Mutations in a minibinder against a Mycolicibacterium insubricum serine/threonine protein kinase

The target was a serine/threonine protein kinase from Mycolicibacterium insubricum, possibly just one domain of it.

Target sequence: MLPPGIDGNGCAPDTAGSTQPSIVCKGSGTAGDPSRLTLTGAGDKAGLDAAFNQVVNRTKVVLCPGNIQSPGPWRRSAAPQVSAGTLMCGWQDKTPVVAWTDESRLLVVVAEGAPGVDALTALYRWWTTHS

Starting binder, the first parent: GESEAERKYRAFLKALEEAARLVERGESDEAVLRVIKRRSSPEMFRLFREMFRKYRRQGWSPREIIEMAYQLVANSGNYELAKERIRRSLRQ

Modelled complex:
């Protein structure tokens, strides 16, 4: 299951040595969109949390735009009663990263953007419509 | 009973949910601000309007701003903390 608004064309199984099933999708080339999107499936909540923590551990975590807690819970305005998962904003070296979990699908999604001064903000804005 | 503070918090969250639906239908910024005003204390509306206009000037769409505000408010758990989080977003 892909997040909303994400086209499955250009996605392939991840051949890196991950212990969990992953796919990697190339970015659209549109400014502000991620250059790379990695989706990892987990078998249960504990596996989901472990996979997400691996991403967090390799990321220089910062507050999300608007001073939003990171990592922290996130919810859709269309589904207000239930936290949908955990969201994190940060940097892996010069690469901006927005990563989140979707607990209902047991997915970890990692979006990487192109480097740049406002790049994390652009990636977060993209996230608001693709989560 | 629900306290007055809890009622204010729930009303503001519902206003953001309604605003998101207006944005999905392509309604104007003024329609969005009107819905928020109707369900907000004067101080909360002033803070929200200031934040909304700031991010619009920075090129954010109304949809992006509403979802960001929703994250700030829904994760706060109460009206006074929600106001403070919006206030902090203005200082950035």
């Amino acid at each position: 299951m892909l997040p909303p608004g994400i086209d499955g064309n250009g996605c392939a199984p991840d051949t890196a040595g991950s212990t969990q099933p992953s796919i990697v999708c190339k970015g659209s080339g549109t400014a502000g969109d991620p250059s790379r999107l990695t989706l990892t499936g987990a078998g249960d909540k504990a596996g989901l949390d472990a996979a997400f923590n691996q991403v967090v551990n390799r990321t220089k975590v910062v507050l999300c735009p608007g001073n939003i807690q990171s990592p922290g819970p996130w919810r859709r305005s269309a589904a207000p009663q239930v936290s949908a998962g955990t969201l994190m904003c940060g940097w892996q070296d010069k690469t901006p990263v927005v990563a989140w979990t979707d607990e209902s699908r047991l997915l970890v999604v990692v979006a990487e953007g192109a480097p740049g001064v406002d790049a994390l903000t652009a990636l977060y804005r993209w996230w608001t419509t693709h989560s | 009973g629900e306290s007055e503070a809890e009622r204010k918090y729930r009303a503001f969250l519902k206003a953001l949910e309604e605003a998101a639906r207006l944005v999905e239908r392509g309604e104007s910024d003024e329609a969005v601000l009107r819905v928020i005003k109707r369900r907000s204390s004067p101080e909360m509306f002033r803070l929200f309007r200031e934040m909304f206009r700031k991010y619009r000037r920075q090129g954010w769409s109304p949809r992006e701003i509403i979802e960001m505000a929703y994250q700030l408010v829904a994760n706060s758990g109460n009206y006074e903390l929600a106001k403070e989080r919006i206030r902090r977003s203005l200082r950035q």

All structures and changes in binding described here were predicted by computation, and none was checked by experiment.

The first design put tyrosine in place of the binder's Ala20 and methionine in place of its Gln71. Ala20, on helix 1, had grazed the target's Ser77. Gln71, on helix 4, had rested against the target's Ile68 and Trp74 and hydrogen-bonded to the Arg75 backbone. Predicted binding was greatly reduced. The tyrosine leaned on Ser77, while the methionine kept the nonpolar contacts and reached Trp127 but could not make the hydrogen bond. Losing that bond was a plausible cost, although the mutations could not be judged separately.

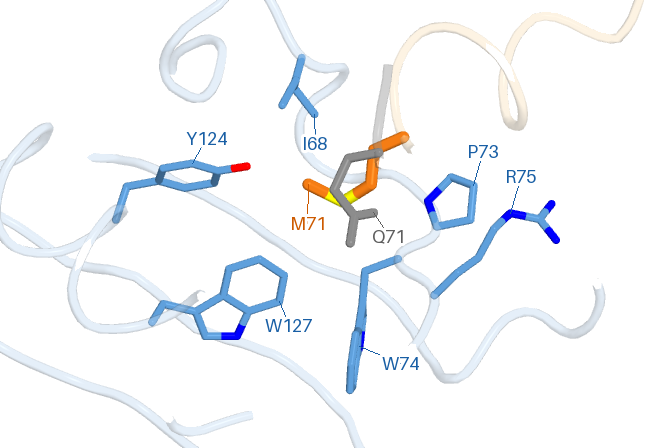
Methionine in place of Gln71 near target Ile68, Trp74, Arg75 and Trp127, with the old side chain gray, the new one orange and target residues blue. In every panel, a dashed line is a polar contact in that particular model; the text goes by what most predictions agree on, which may be fewer bonds.

Next came alanine in place of Ser89, which sat on binder helix 5 against the target's Gly66. The design ranked lower in the prediction. Alanine still met Gly66, so the contacts did not explain the difference.

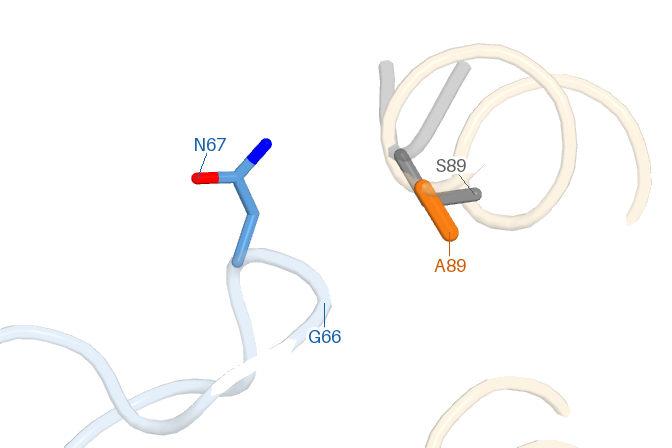
Alanine in place of Ser89, with target Gly66 and Asn67.

Serine was tried in place of Glu17, a helix 1 residue lying against the target's Pro80. Predicted binding was essentially unchanged, and the parent was kept. The serine only brushed Ser77, while binder Tyr70 and Ala74 gained hydrogen bonds to the target's Ser77 and Arg75, respectively. Either the Pro80 contact mattered little or these gains offset it.

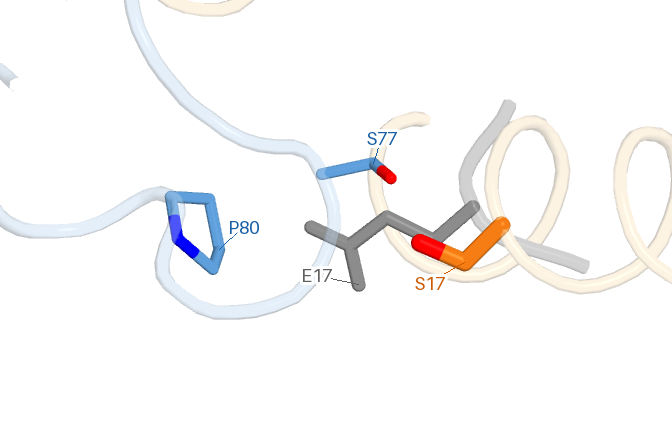
Serine in place of Glu17, with target Ser77 and Pro80.

On helix 4, valine went in place of Ala74, which had lightly touched the target's Arg75. The predicted effect was strongly negative. Valine made fuller contact with Arg75, but binder Trp60 lost the target's Pro65. A branched side chain, also less suited to a helix than alanine, may have nudged the binder out of position.

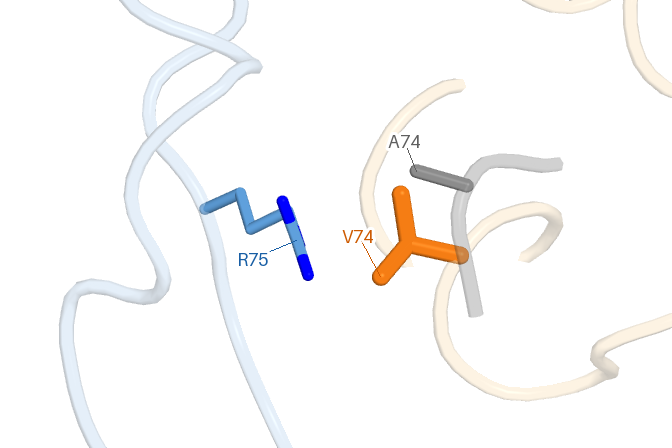
Valine in place of Ala74, with target Arg75.

The next design combined aspartate in place of Ala20, near the target's Ser77, with glutamate in place of Trp60. That binder loop tryptophan had nestled among the target's Pro65, Thr121, Tyr124 and Arg125. The pair was computed to be highly unfavorable, and no reliable bound arrangement emerged. Swapping a broad aromatic surface for a charge seemed the likelier cause, though the aspartate may have contributed.

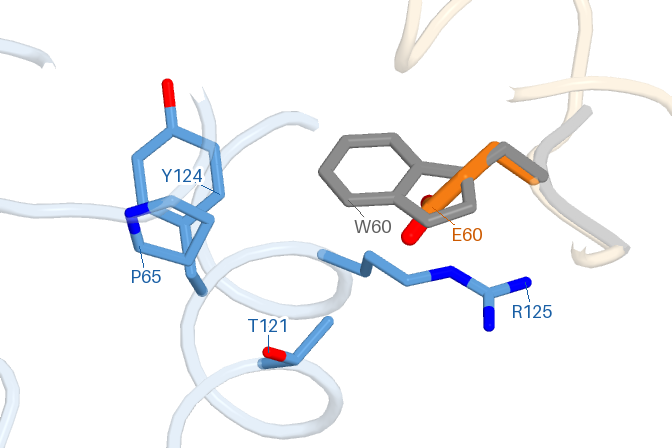
Glutamate in place of Trp60, laid onto the parent's pose, with target Pro65, Thr121, Tyr124 and Arg125.

Isoleucine in place of Met68 was paired with phenylalanine in place of Gln71. The binder's methionine had lain against target Tyr124, and its glutamine had engaged Ile68, Trp74 and the Arg75 backbone. This design came out far behind in the prediction, and its position on the target was uncertain. Both replacements were less flexible, and phenylalanine lacked the hydrogen-bonding amide, so either could have spoiled the fit of helix 4.

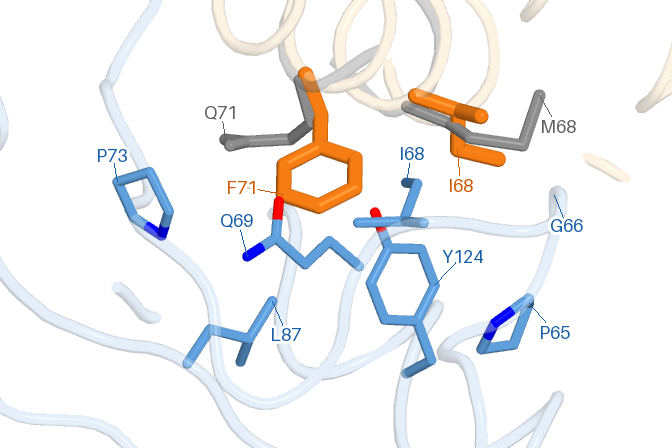
Isoleucine in place of Met68 and phenylalanine in place of Gln71, laid onto the parent's pose, with target residues including Pro65, Ile68, Pro73 and Tyr124.

Another pair put glutamine in place of Tyr70 and methionine in place of Gln71. The binder's tyrosine had covered the target's Arg75, Arg76, Ser77 and Pro80, next to the glutamine's bond to the Arg75 backbone. Predicted binding was sharply reduced, and the binder could not be placed with confidence. Removing both a ring and a polar anchor probably left this loop with too little to hold, but their shares were unknown.

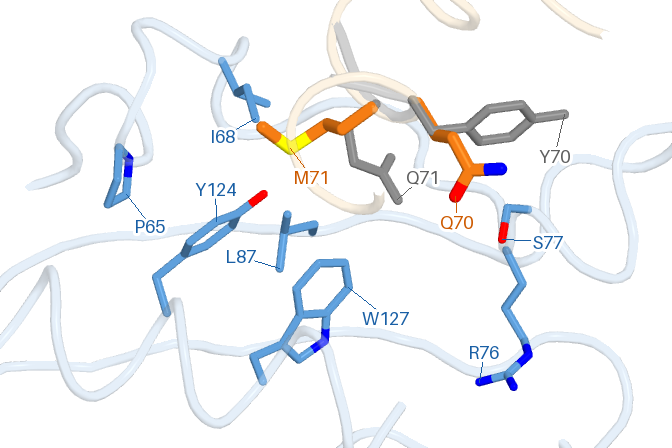
Glutamine in place of Tyr70 and methionine in place of Gln71, laid onto the parent's pose, with target residues including Ile68, Arg76, Ser77 and Trp127.

Glutamate was then put in place of Ala20, whose methyl group had only just reached the target's Ser77. Predicted binding was improved, and this design became the parent. The glutamate hydrogen-bonded to Ser77, and binder Asn75 came to rest against target Arg75. The side chain apparently had both the length to cross the gap and an acceptor for the serine.

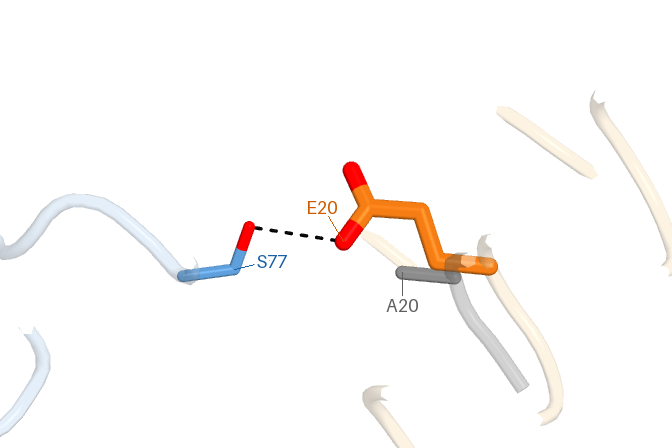
Glutamate in place of Ala20, with target Ser77.

On helix 3, phenylalanine went in place of Tyr55, which had made only glancing contact with the target's Gly66. The predicted effect was positive, and Phe55 was carried forward with Glu20. The contact remained just as faint and offered no explanation. Perhaps the hydroxyl had been partly buried without a good partner.

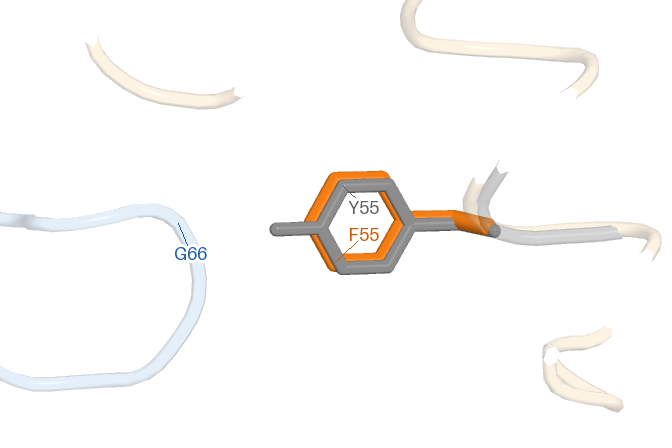
Phenylalanine in place of Tyr55, with target Gly66.

The following design had tyrosine in place of Glu20 and glutamine in place of Asn75. Glu20 had bonded to the target's Ser77, while Asn75, on helix 4, had touched and hydrogen-bonded to both target Arg75 and the Pro73 backbone. It ranked far lower in the prediction. The tyrosine lay against Ser77 without bonding, and the glutamine kept the Pro73 bond but turned from Arg75 toward Gln69. Binder Arg88 also lost its backbone bond with target Asn67. These disrupted polar contacts could together have accounted for the drop.

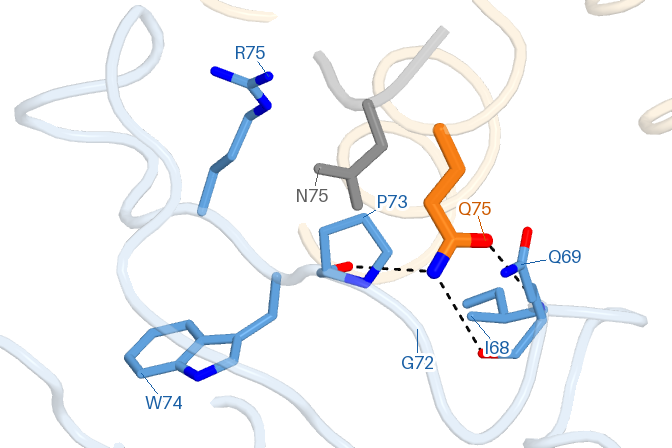
Glutamine in place of Asn75, with target residues including Gln69, Pro73 and Arg75.

Phenylalanine in place of Met68 was tested together with glutamine in place of Ser89. The original binder residues had met the target's Tyr124 and Gly66, respectively. The combination was computed to be very unfavorable and gave no dependable model of the complex. Both side chains grew, so crowding against the target's Pro65 to Ile68 loop was possible, without either being singled out.

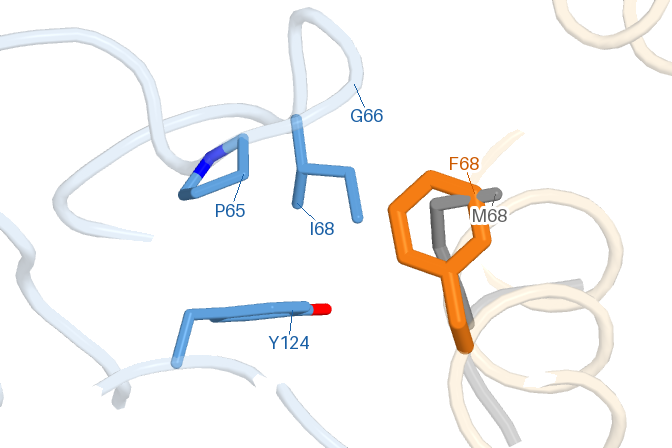
Phenylalanine in place of Met68, with target Pro65, Gly66, Ile68 and Tyr124.

Then came glutamine in place of Glu17 and phenylalanine in place of Tyr70. In this parent, Glu17 skimmed the target's Ser77, and Tyr70 lay against Ser77 and Pro80. The design came out ahead in the prediction, and both mutations passed into the new parent. Gln17 hydrogen-bonded to the Ser77 backbone, and Phe70 spread across Arg75, Arg76, Ser77 and Pro80. Either the added bond or a better-seated ring could have helped.

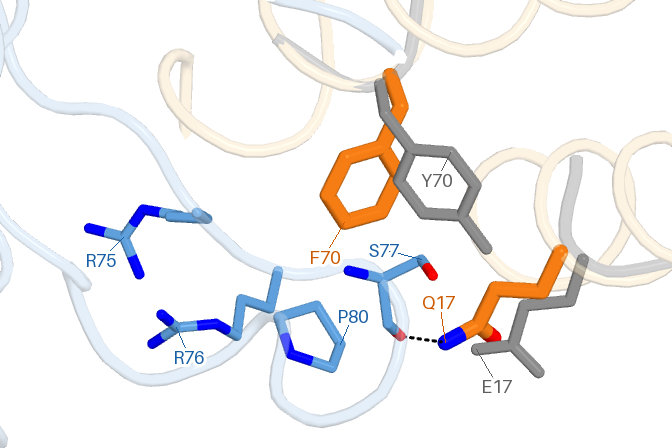
Glutamine in place of Glu17 and phenylalanine in place of Tyr70, with target Arg75, Arg76, Ser77 and Pro80.

Alanine was placed next at position 71, in place of Gln71, which now touched the target's Trp74 and Trp127 and still bonded to the Arg75 backbone. Predicted binding was greatly reduced. Alanine scarcely reached target Ile68 and Tyr124, and the binder's Phe70 and Asn75 both lost packing against Arg75. The glutamine thus appeared to hold its neighbors against the loop as well as filling space. Its amide probably mattered too, since the earlier, larger replacements also lacked one, though they had come with other mutations.

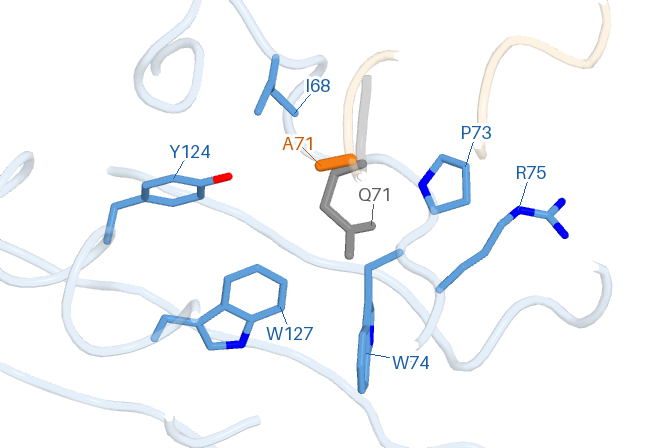
Alanine in place of Gln71, with target residues including Ile68, Trp74, Arg75 and Trp127.

Glutamate was restored in place of the binder's Gln17, which had bonded to the target's Ser77 backbone. Predicted binding was about the same, and the parent stayed. The glutamate made no lasting target contact, and binder Ala74 slipped off Arg75. Since the bond seemed dispensable, the earlier paired gain most likely came from Phe70.

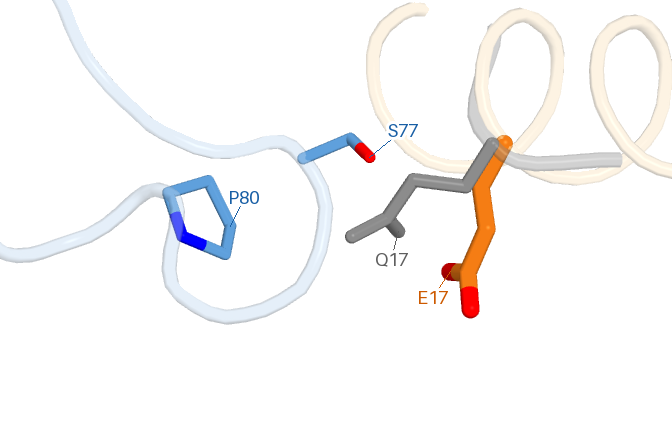
Glutamate in place of Gln17, with target Ser77 and Pro80.

Tryptophan was tried in place of Phe55, the binder ring just within reach of target Gly66. The predicted effect was negative. The tryptophan pressed against Gly66, as did binder Met68 and Gln92, but Arg88 lost its backbone bond with target Asn67. The extra bulk may have displaced that loop. Phenylalanine, the smallest and least polar of the rings tried here, apparently fitted best.

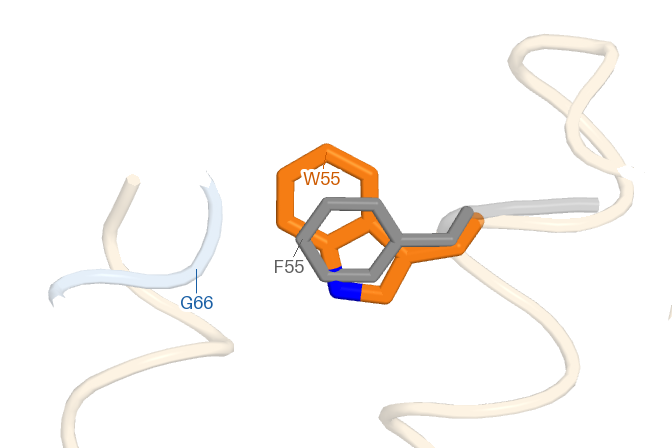
Tryptophan in place of Phe55, with target Gly66.

Glutamine in place of Asn75 was then tested alone, the binder's asparagine having touched and bonded to target Pro73 and Arg75. The design ranked lower in the prediction. Glutamine retained the bond to the Pro73 backbone but lost the packing there and its hold on Arg75. An extra methylene probably carried the amide too far to serve both partners.

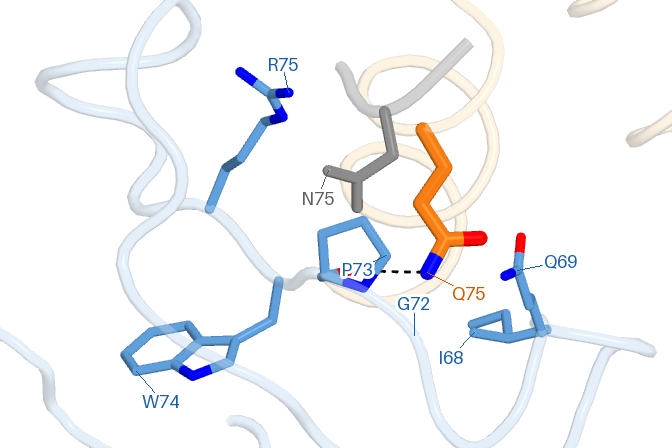
Glutamine in place of Asn75, with target residues including Pro73, Trp74 and Arg75.

Methionine went in place of Glu64, a helix 4 residue that had lain along the target's Arg125 and formed a salt bridge with it. The predicted effect was severely negative, with no trustworthy docked structure. Methionine offered similar length but no charge, suggesting that the pairing with arginine helped locate the binder.

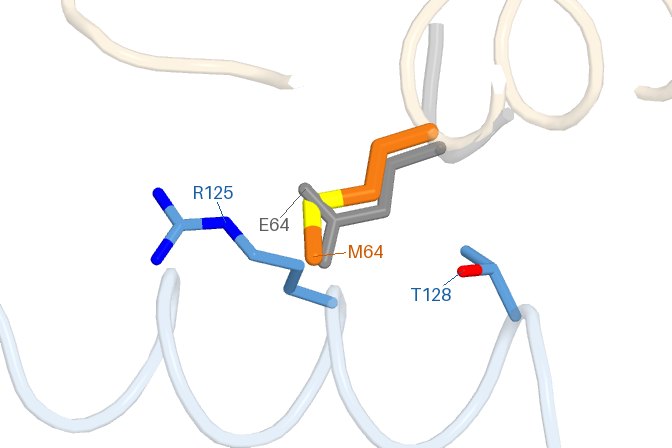
Methionine in place of Glu64, with target Arg125 and Thr128.

Aspartate was put in place of Glu67, which in this parent rested on the target's Thr128. Predicted binding was effectively unchanged, and the mutation was not adopted. Aspartate kept both the contact and the charge, so length seemed to matter little.

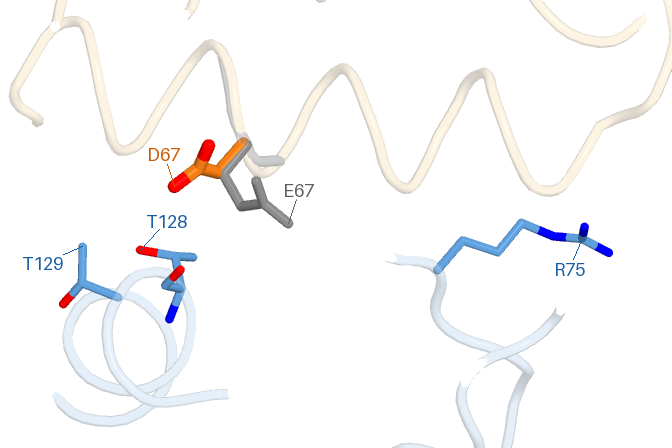
Aspartate in place of Glu67, with target Arg75, Thr128 and Thr129.

Alanine was also tried in place of Glu64, the binder's salt-bridge partner for target Arg125. It was computed to be unfavorable. The alanine lost Arg125 and only grazed Thr128. Both replacements here pointed to the value of the charge, and methionine may have fared worse because it also had bulk to accommodate.

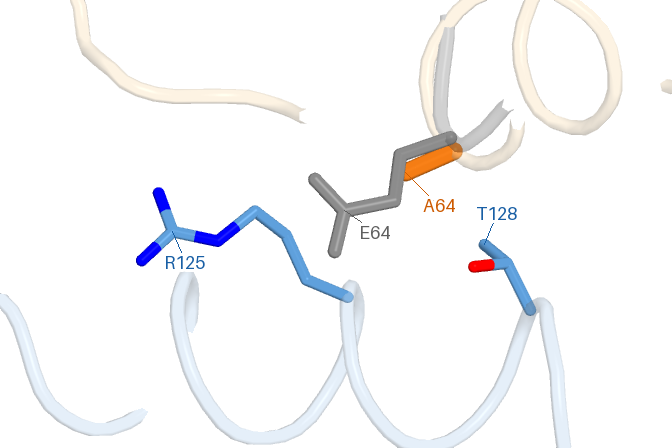
Alanine in place of Glu64, with target Arg125 and Thr128.

The best design overall carried glutamine in place of Glu17, glutamate in place of Ala20, and phenylalanine in place of both Tyr55 and Tyr70. Its predicted binding was greatly improved over the start, and its interface was modelled with confidence.

Final binder: GESEAERKYRAFLKALQEAERLVERGESDEAVLRVIKRRSSPEMFRLFREMFRKFRRQGWSPREIIEMAFQLVANSGNYELAKERIRRSLRQ

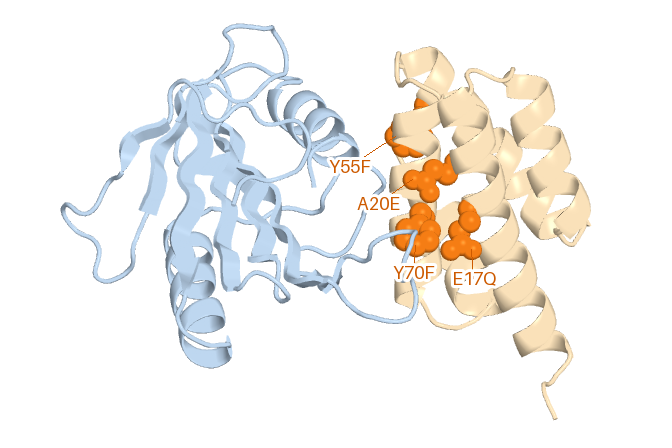
The whole final complex, with the target pale blue, the binder pale orange and the side chains that differ from the start as orange spheres.

The predictions favored a binder whose helix 4 carried well-fitted polar anchors: Gln71 for the target's Arg75 backbone and nearby tryptophans, the short amide of Asn75 for Pro73 and Arg75, and acidic Glu64 for Arg125. They also favored a glutamate at binder position 20 reaching target Ser77, phenylalanine at 55, and probably phenylalanine at 70 over the target's Arg75 to Pro80 loop. Binder Trp60 and Met68, both against target Tyr124, looked worth keeping, although they were changed only in pairs. Positions 17 and 67 tolerated the polar alternatives tried, whereas serine was preferred to alanine at 89. The predictions argued against adding bulk at binder positions 55 and 74, lengthening Asn75, or exchanging an anchoring amide or charge for a nonpolar side chain.